Student: One tryptophan stands out on this target, the enzyme L-ornithine N(alpha)-acyltransferase: a broad, greasy side chain on an exposed helix. Here is the target: MAIAEDINFSSLNLRTGNLEVRLAENNLEIDAAQALRYKIFFEEMDAIPNKNQKRLKRDIDLYDPYFDHILVIDHDIRGPFRNKVVGTYRLNRGITKTKKNFFYTASEFNIEKLLNFSGEILELGRSCVSQKHRNGKTMQLLWNFIALYVIKNNIKIMFGCASFPGINAKKHIMALKYLQEKYLAPLEMRPFALNEKKVCLEKISSSSSNLDNFKKFLGLIPPLIKGYIRLGAYVGEGAVIDHEFNTIDVCIVLPTKKVASRYMEHYDRK
And here is the 70-residue minibinder we start from: METPRERALRERREALEELRRRIDESDDDDDDDEASEELRELFEVALFTYAVMEAFLDDDDDFEELFFAI

Here is the predicted structure of the unmutated complex.
């Protein structure tokens, strides 16, 4: 591929110029991801750390041990390894031979349908990139890695939480309703907001004028969620207030075959 | 004039078309080996990434907002 100059299929290592993308291999490297997550989510954004997180300056949670942690490493940055980590994602396959998997999304959504799906599922989350690296090169390299990971492990469904900023549900009610009406996941893979955490959405009668403004509603949806929807994703039922991250979360569900099959028809010249 | 987003998508599309051409040539060969399978895998990766870039790159959206997910 023109942008990824070196792909190692055995070790899942991608390199483009000074940037490398690979999995963290030890606790020191996971610590680097947790430090970047703290800087971005808690210091740059409006997340509220607990006492332990604030003392350590680390976004640590009880789910981290169950994830593979993607690192974006900039080898041109000098200093200790932690300074070189400029991006991260975490991925949970839900496969363990020795104990029950522990998905972060299950803390906000009932995912029983996903847990019972007969193919392999993948949870994605805690994605962040340092400000100077928020560009197309980094995005392409990250998603080349995620694509390789998905293909190598035969992942059939990707899922995770995606967020509207702030906890004021009234601000987002029209966008949330639109997503529920137009992009609700099929029942066999549908997450459900946990009753004790879900947003109280008043039922608003849909007028024909509201339904006729598709472009208007897409403009109310955060770019990341809009991108997933364009890619073929669905949303789970309901939304959750996340007081810790100061967001309203929906569950995104993306069958991987929807990504590839759309473009396979284009290149097959049907 | 081509924007940086348009250039990135064009370059990915060109890489996809080259990979597809190489796969078509490989399928005509006597040997269907590991190199052929790796080439098809590279195409799948490139196709997936192209779809992601096209879905997420929007002229009207703030590009930086794409780099956060909890």
């Amino acid at each position: 591929m023109a942008i990824a100059e070196d792909i190692n299929f055995s070790s899942l290592n991608l390199r483009t110029g000074n940037l490398e993308v690979r999995l963290a291999e030890n606790n020191l490297e996971i610590d680097a991801a947790q430090a970047l997550r703290y800087k971005i989510f808690f210091e740059e954004m409006d997340a509220i750390p607990n006492k332990n997180q604030k003392r350590l300056k680390r976004d640590i949670d009880l789910y981290d041990p169950y994830f593979d942690h993607i690192l974006v490493i900039d080898h041109d940055i000098r200093g200790p390894f932690r300074n070189k980590v400029v991006g991260t994602y975490r991925l949970n396959r839900g496969i363990t031979k020795t104990k029950k998997n522990f998905f972060y999304t299950a803390s906000e959504f009932n995912i029983e349908k996903l847990l019972n799906f007969s193919g392999e599922i993948l949870e994605l989350g805690r994605s962040c990139v340092s400000q100077k690296h928020r560009n197309g090169k980094t995005m392409q390299l990250l998603w080349n890695f995620i694509a390789l990971y998905v293909i190598k492990n035969n992942i059939k469904i990707m899922f995770g939480c995606a967020s509207f900023p702030g906890i004021n549900a009234k601000k987002h009610i029209m966008a949330l309703k639109y997503l529920q009406e137009k992009y609700l996941a099929p029942l066999e893979m549908r997450p459900f907001a946990l009753n004790e955490k879900k947003v109280c959405l008043e039922k608003i009668s849909s007028s024909s004028s509201n339904l006729d403004n598709f472009k208007k509603f897409l403009g109310l949806i955060p770019p990341l969620i809009k991108g997933y929807i364009r890619l073929g994703a669905y949303v789970g039922e309901g939304a959750v207030i996340d007081h810790e991250f100061n967001t309203i979360d929906v569950c995104i569900v993306l069958p991987t075959k929807k990504v590839a099959s759309r473009y396979m028809e284009h290149y097959d010249r049907k | 004039m081509e924007t940086p987003r348009e250039r990135a998508l064009r370059e990915r599309r060109e890489a996809l078309e080259e990979l597809r051409r190489r796969i078509d040539e490989s399928d005509d060969d006597d040997d269907d080996d590991e190199a052929s399978e790796e080439l098809r895998e590279l195409f799948e990766v490139a196709l997936f990434t192209y779809a992601v870039m096209e879905a997420f790159l929007d002229d009207d959206d703030d590009f930086e907002e794409l780099f956060f997910a909890i």
The tryptophan is the target's W143. What meets it?

Tutor: The binder's second helix, through V45's neighbors F48, T49, V52 and F56. F56 also reaches the target's M139, L224, G227 and Y228. Keep in mind that the structures are computed, and so is every effect on binding, which comes from a structure prediction model's scoring of the interface; nothing is measured. We compare each mutant with the baseline, the best design so far.

Student: The first mutant carries V52S and E65Y. On helix 2, V52 packs against the target's W143 and L231; on helix 3, E65 rests on the target's P223. What happens?

Tutor: The pair is predicted to be neutral, so the baseline stays. S52 keeps W143 but loses L231, while Y65 still rests on P223. Probably the small, polar serine gives up some greasy contact without much net cost.

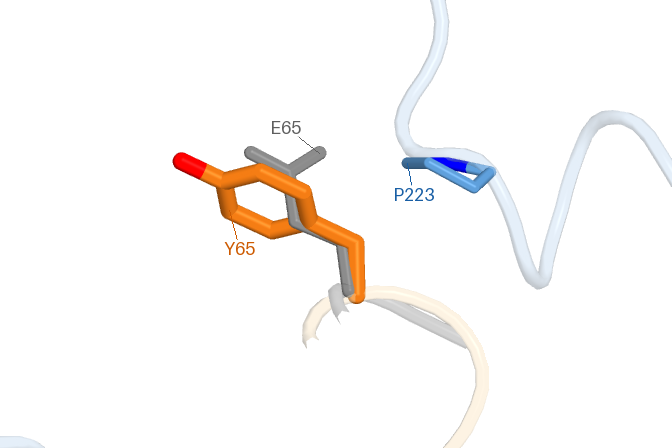
Binder substitution E65Y beside the target's P223, with the old side chain gray, the new one orange and target residues blue. Each close-up shows one of several predicted models, with close polar atoms joined by dashes; the text counts only contacts that most of the models share.

Student: Next come E44L and L66F. E44, on helix 2, only grazes the target's I151. L66, on helix 3, packs against M139 and P223. Does more grease help?

Tutor: This mutant is predicted to weaken binding, and the baseline is unchanged. L44 does settle on I151, and F66 keeps P223 but swaps M139 for L224. The contacts don't clearly explain the drop, and the two substitutions can't be separated.

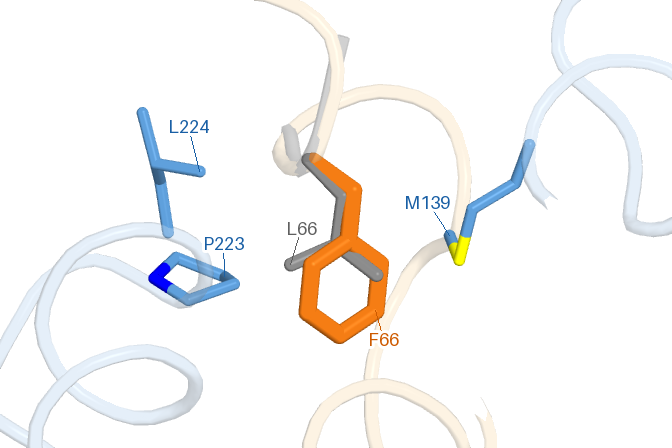
Binder substitution L66F near the target's M139, P223 and L224.

Student: Now F56V with D61W. F56 is the aromatic you described on helix 2. D61, in the loop before helix 3, touches P223 and forms a salt bridge with the target's K226.

Tutor: Predicted affinity decreases, and the baseline holds. V56 touches only G227; W61 moves to the target's G136 and has no charge to offer K226. A likely factor is size: valine is too small to cover what phenylalanine covered.

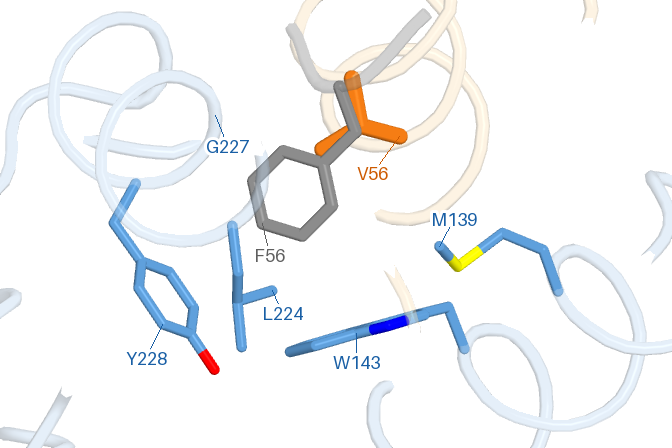
Binder substitution F56V among the target's M139, W143, L224, G227 and Y228.

Student: What about a gentler change at 61? This mutant has R20K and D61Q. R20, on helix 1, hydrogen-bonds to the backbone of the target's Y267, and D61 is as before.

Tutor: No real change in predicted affinity, so the baseline remains. K20 packs on Y267 without the hydrogen bond, and Q61 stays on P223 but loses the salt bridge. Being uncharged, glutamine can't replace that bridge, which suggests the bridge adds little by itself here.

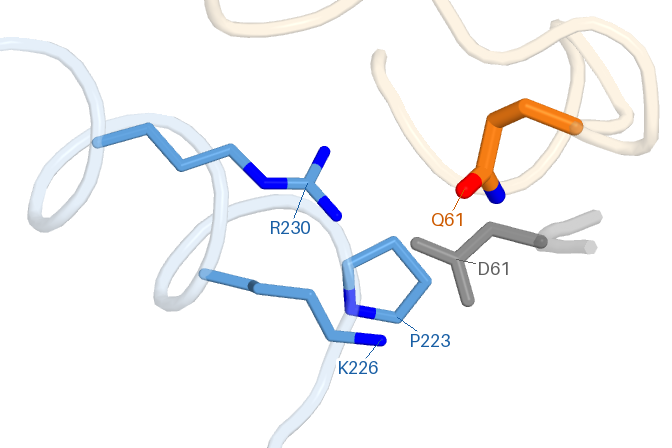
Binder substitution D61Q near the target's P223, K226 and R230.

Student: Then A51E and F68W. A51, on helix 2, packs on the target's Y263. F68, in the C-terminal loop, sits against I40, M45 and R134.

Tutor: Together they are predicted to be neutral, and the baseline stays put. E51 gains a salt bridge with the target's R262, as opposite charges allow, and touches V259. W68 keeps M45 and picks up F41, but leaves I40 and R134. Gains and losses may simply offset.

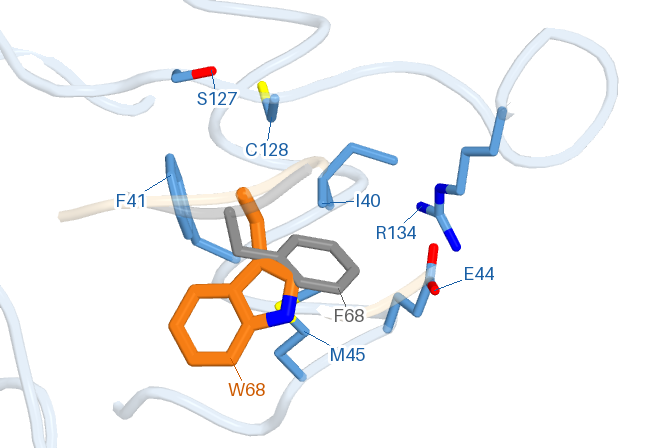
Binder substitution F68W near the target's I40, F41, E44, M45, S127, C128 and R134.

Student: E17R and A55G next. E17, on helix 1, just grazes Y267. A55, on helix 2, packs on the target's R230 and L231, and its backbone hydrogen-bonds to R230.

Tutor: The mutant is predicted to destabilize the complex, so the baseline is kept. R17 finds no lasting partner. G55 keeps the backbone hydrogen bond but loses the packing, probably because glycine has no side chain to pack with.

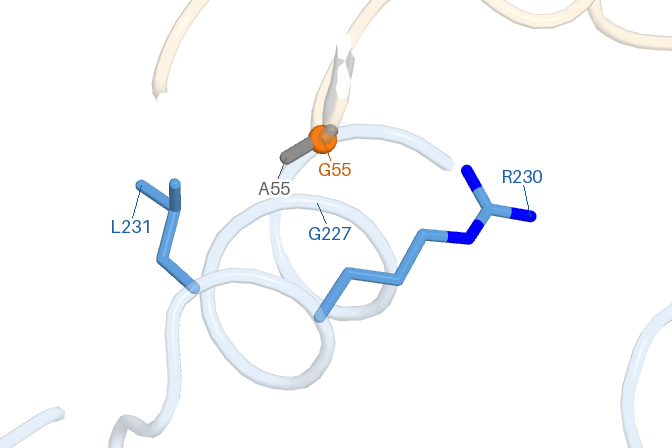
Binder substitution A55G near the target's G227, R230 and L231.

Student: Let me try E41L and I70K. E41, on helix 2, packs on the target's F9 and pairs with K152. I70, at the C-terminus, packs on F41 and F245, with backbone hydrogen bonds to R126.

Tutor: Predicted affinity increases, and this mutant becomes the baseline. L41 gives up K152 for L148 and I151, keeping F9. K70 keeps the R126 backbone bonds, hydrogen-bonds to Y104 and forms salt bridges with E108, D242 and D249. A positive lysine plausibly suits that acidic cluster, though the two substitutions aren't tested apart.

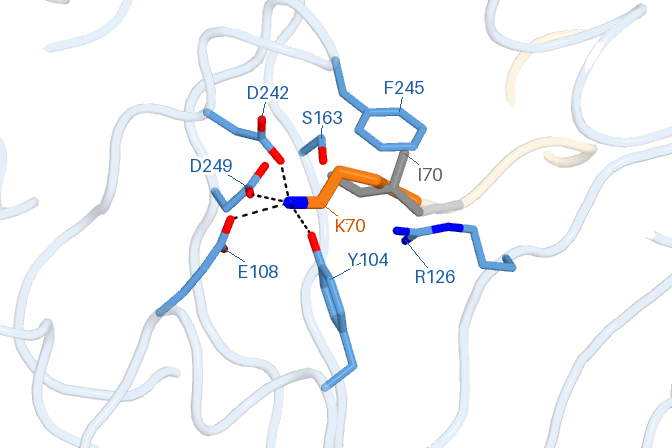
Binder substitution I70K among the target's Y104, E108, R126, S163, D242, F245 and D249.

Student: On that baseline, A8V and A51I. A8, on helix 1, touches nothing on the target; A51 still packs on Y263.

Tutor: The pair is predicted to strengthen binding, and it becomes the baseline. V8 has no steady target contact either. I51 keeps Y263 and adds V259 and R262, so its larger greasy side chain may be what helps, but no mutant isolates it.

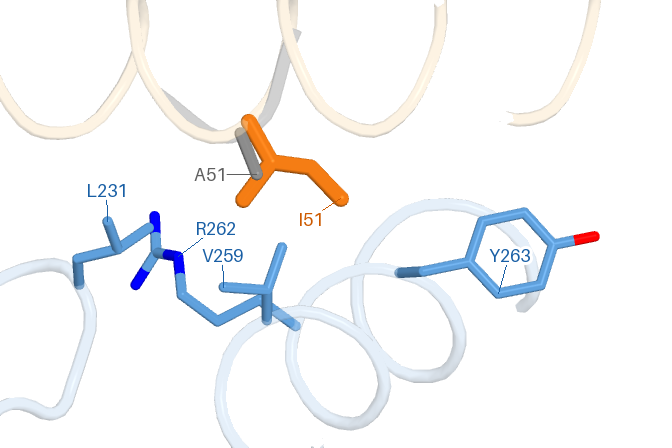
Binder substitution A51I near the target's L231, V259, R262 and Y263.

Student: Both of the next two sit on helix 2: L41Y and L47H. L41 packs on F9, L148 and I151, and L47 on Y263.

Tutor: This mutant is predicted to boost binding and is carried forward as the baseline. Y41 keeps F9 and I151 but drops L148, and H47 touches nothing steadily. Over on helix 1, V8 now packs on the target's Q140, E11 hydrogen-bonds to it, and R12 pairs with E5. Why the substitutions would cause that isn't clear from the contacts.

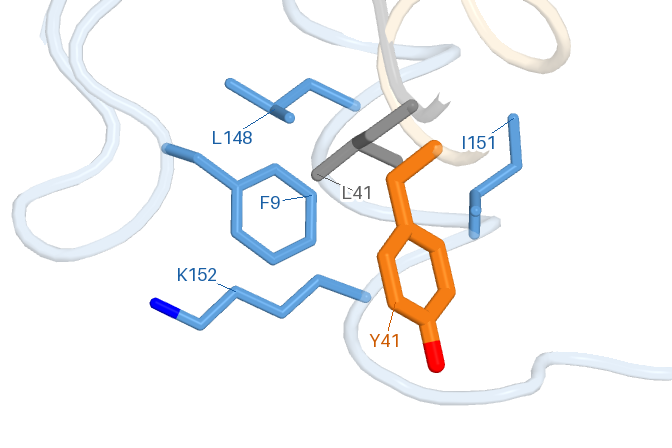
Binder substitution L41Y near the target's F9, L148, I151 and K152.

Student: E18D and F67L now. E18, on helix 1, has no target contact. F67, on helix 3, packs on V129, R134, N135, T138 and M139.

Tutor: Predicted binding barely moves, and the baseline stays. D18 is just as idle. L67 keeps V129, R134 and M139, and its backbone gains a hydrogen bond to S127. Leucine is probably greasy enough to hold the core of that patch.

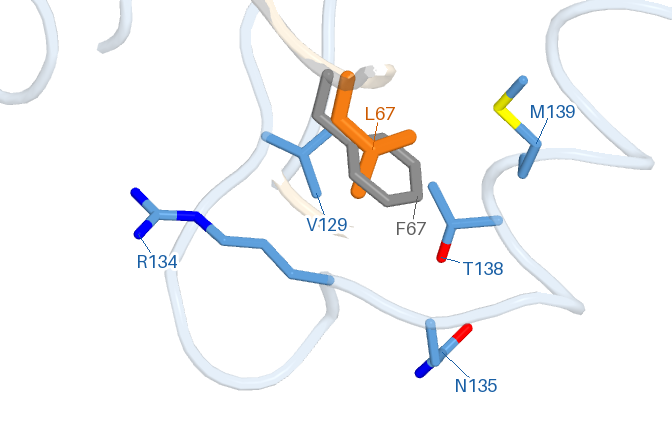
Binder substitution F67L near the target's V129, R134, N135, T138 and M139.

Student: What if R12Q joins F63V? R12 pairs with E5, and also packs on and hydrogen-bonds to Q140. F63, on helix 3, packs on R134, N135 and M139.

Tutor: The combination is predicted to diminish binding; the baseline is retained. Q12 keeps the hydrogen bond to Q140 but not the bridge to E5, which an uncharged side chain can't form. V63 only grazes R134. Either loss could matter.

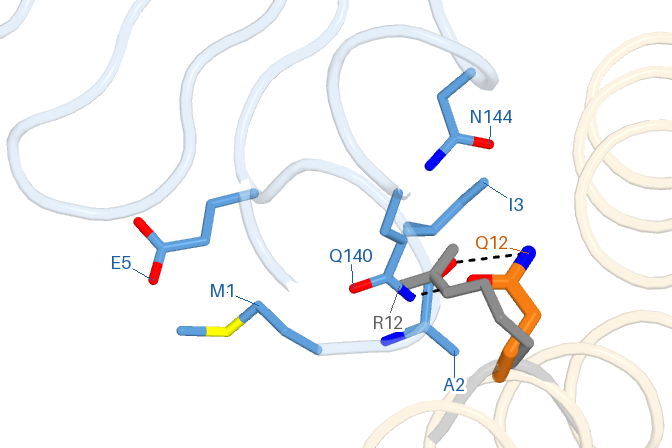
Binder substitution R12Q near the target's M1, A2, I3, E5, Q140 and N144.

Student: Keep F63V, but pair it with A55I. A55 still packs on R230 and L231, with its backbone bond to R230.

Tutor: This one is predicted to be strongly deleterious, and the baseline stands. I55 touches more of the target, G227, R230, L231 and R262, yet its backbone bond is gone. V63 keeps only N135. Perhaps isoleucine is too bulky for a spot that alanine fits.

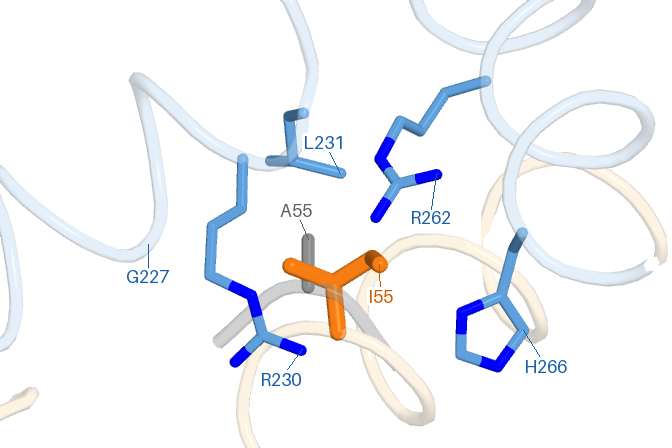
Binder substitution A55I near the target's G227, R230, L231, R262 and H266.

Student: Would A55I do better beside A69S? A69, in the C-terminal loop, makes backbone hydrogen bonds with R126 and S127.

Tutor: No: predicted affinity again falls sharply, and the baseline is untouched. S69 keeps both backbone partners, and I55 makes the same packing contacts, this time with its backbone bond to R230 intact. Since A55I is the shared substitution, it is the likelier culprit, and excess bulk remains a reasonable guess.

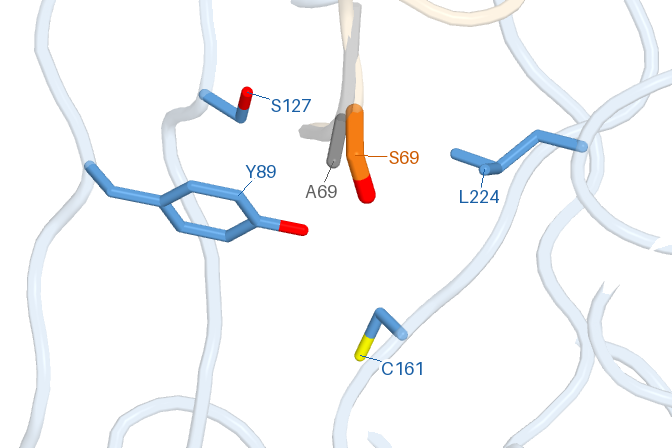
Binder substitution A69S near the target's Y89, S127, C161 and L224.

Student: F63V and F67L trim two neighboring aromatics on helix 3. Their old contacts are the ones we've covered, around R134, N135 and M139.

Tutor: The mutant is predicted to be neutral, leaving the baseline in place. V63 holds N135 and M139; L67 holds V129, R134 and M139, with a backbone bond to S127. Enough greasy contact seems to survive, so F63V need not be costly in itself.

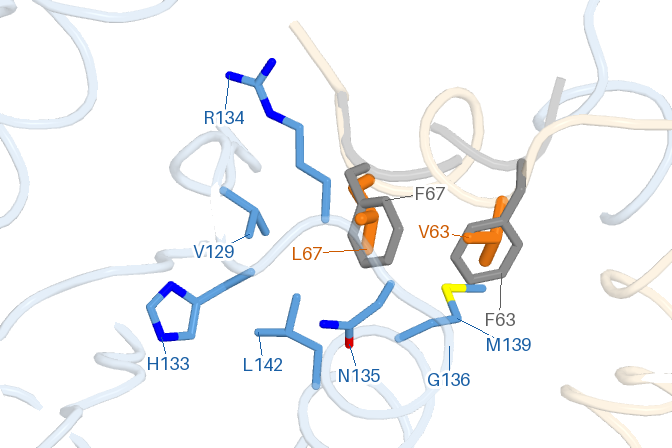
Binder substitutions F63V and F67L near the target's V129, H133, R134, N135, G136, M139 and L142.

Student: And R12Y with F63Y? R12 has its E5 and Q140 contacts, and F63 its usual three.

Tutor: It is predicted to weaken binding, so the baseline is not replaced. Y12 packs on Q140 and hydrogen-bonds to N144 but loses E5, likely because tyrosine lacks arginine's positive charge. Y63 keeps only N135. Again, the two effects are mixed.

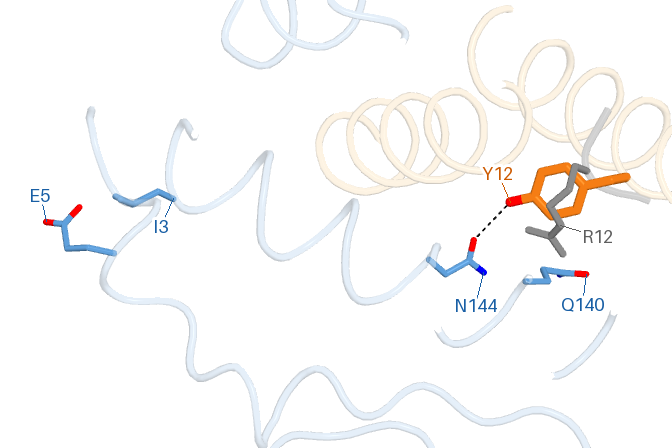
Binder substitution R12Y near the target's I3, E5, Q140 and N144.

Student: So which design comes out on top?

Tutor: The mutant that added L41Y and L47H, on top of I70K, A8V and A51I. Its predicted affinity is far above the starting design's. Its sequence: METPRERVLRERREALEELRRRIDESDDDDDDDEASEELRYLFEVAHFTYIVMEAFLDDDDDFEELFFAK

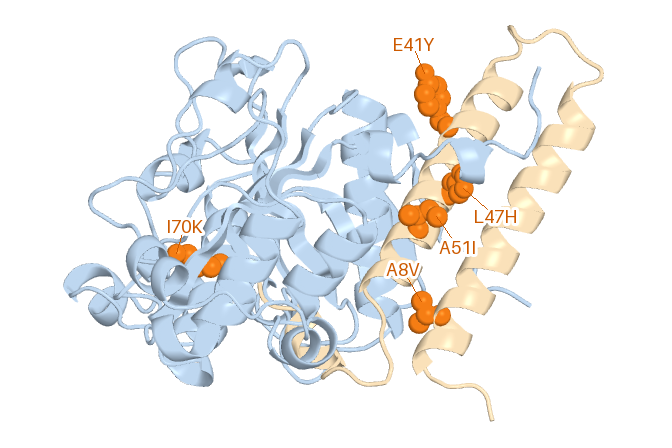
The whole final complex, target pale blue and binder pale orange, with side chains that differ from the start as orange spheres.

Student: What does this target want from a binder, then?

Tutor: The predictions favor a greasy second helix. Position 56 seems to want a large aromatic over W143, L224 and Y228; valine there comes with a loss. Position 55 wants alanine: glycine appears in a weaker mutant, isoleucine in two much weaker ones. Position 41 does well with a greasy or aromatic side chain near F9 and I151, and position 51 with isoleucine near V259, though each came with a partner.

At the C-terminus, a lysine at 70 suits the acidic E108, D242 and D249. On helix 1, keep arginine at 12, facing E5; both replacements accompany losses, but always alongside a change at 63. Helix 3 is more forgiving: leucine works at 67, and valine at 63 can be tolerated.

Avoid bulk at 55 and a small side chain at 56, and don't count contacts as proof: I55 touches more of the target and is still predicted to do much worse.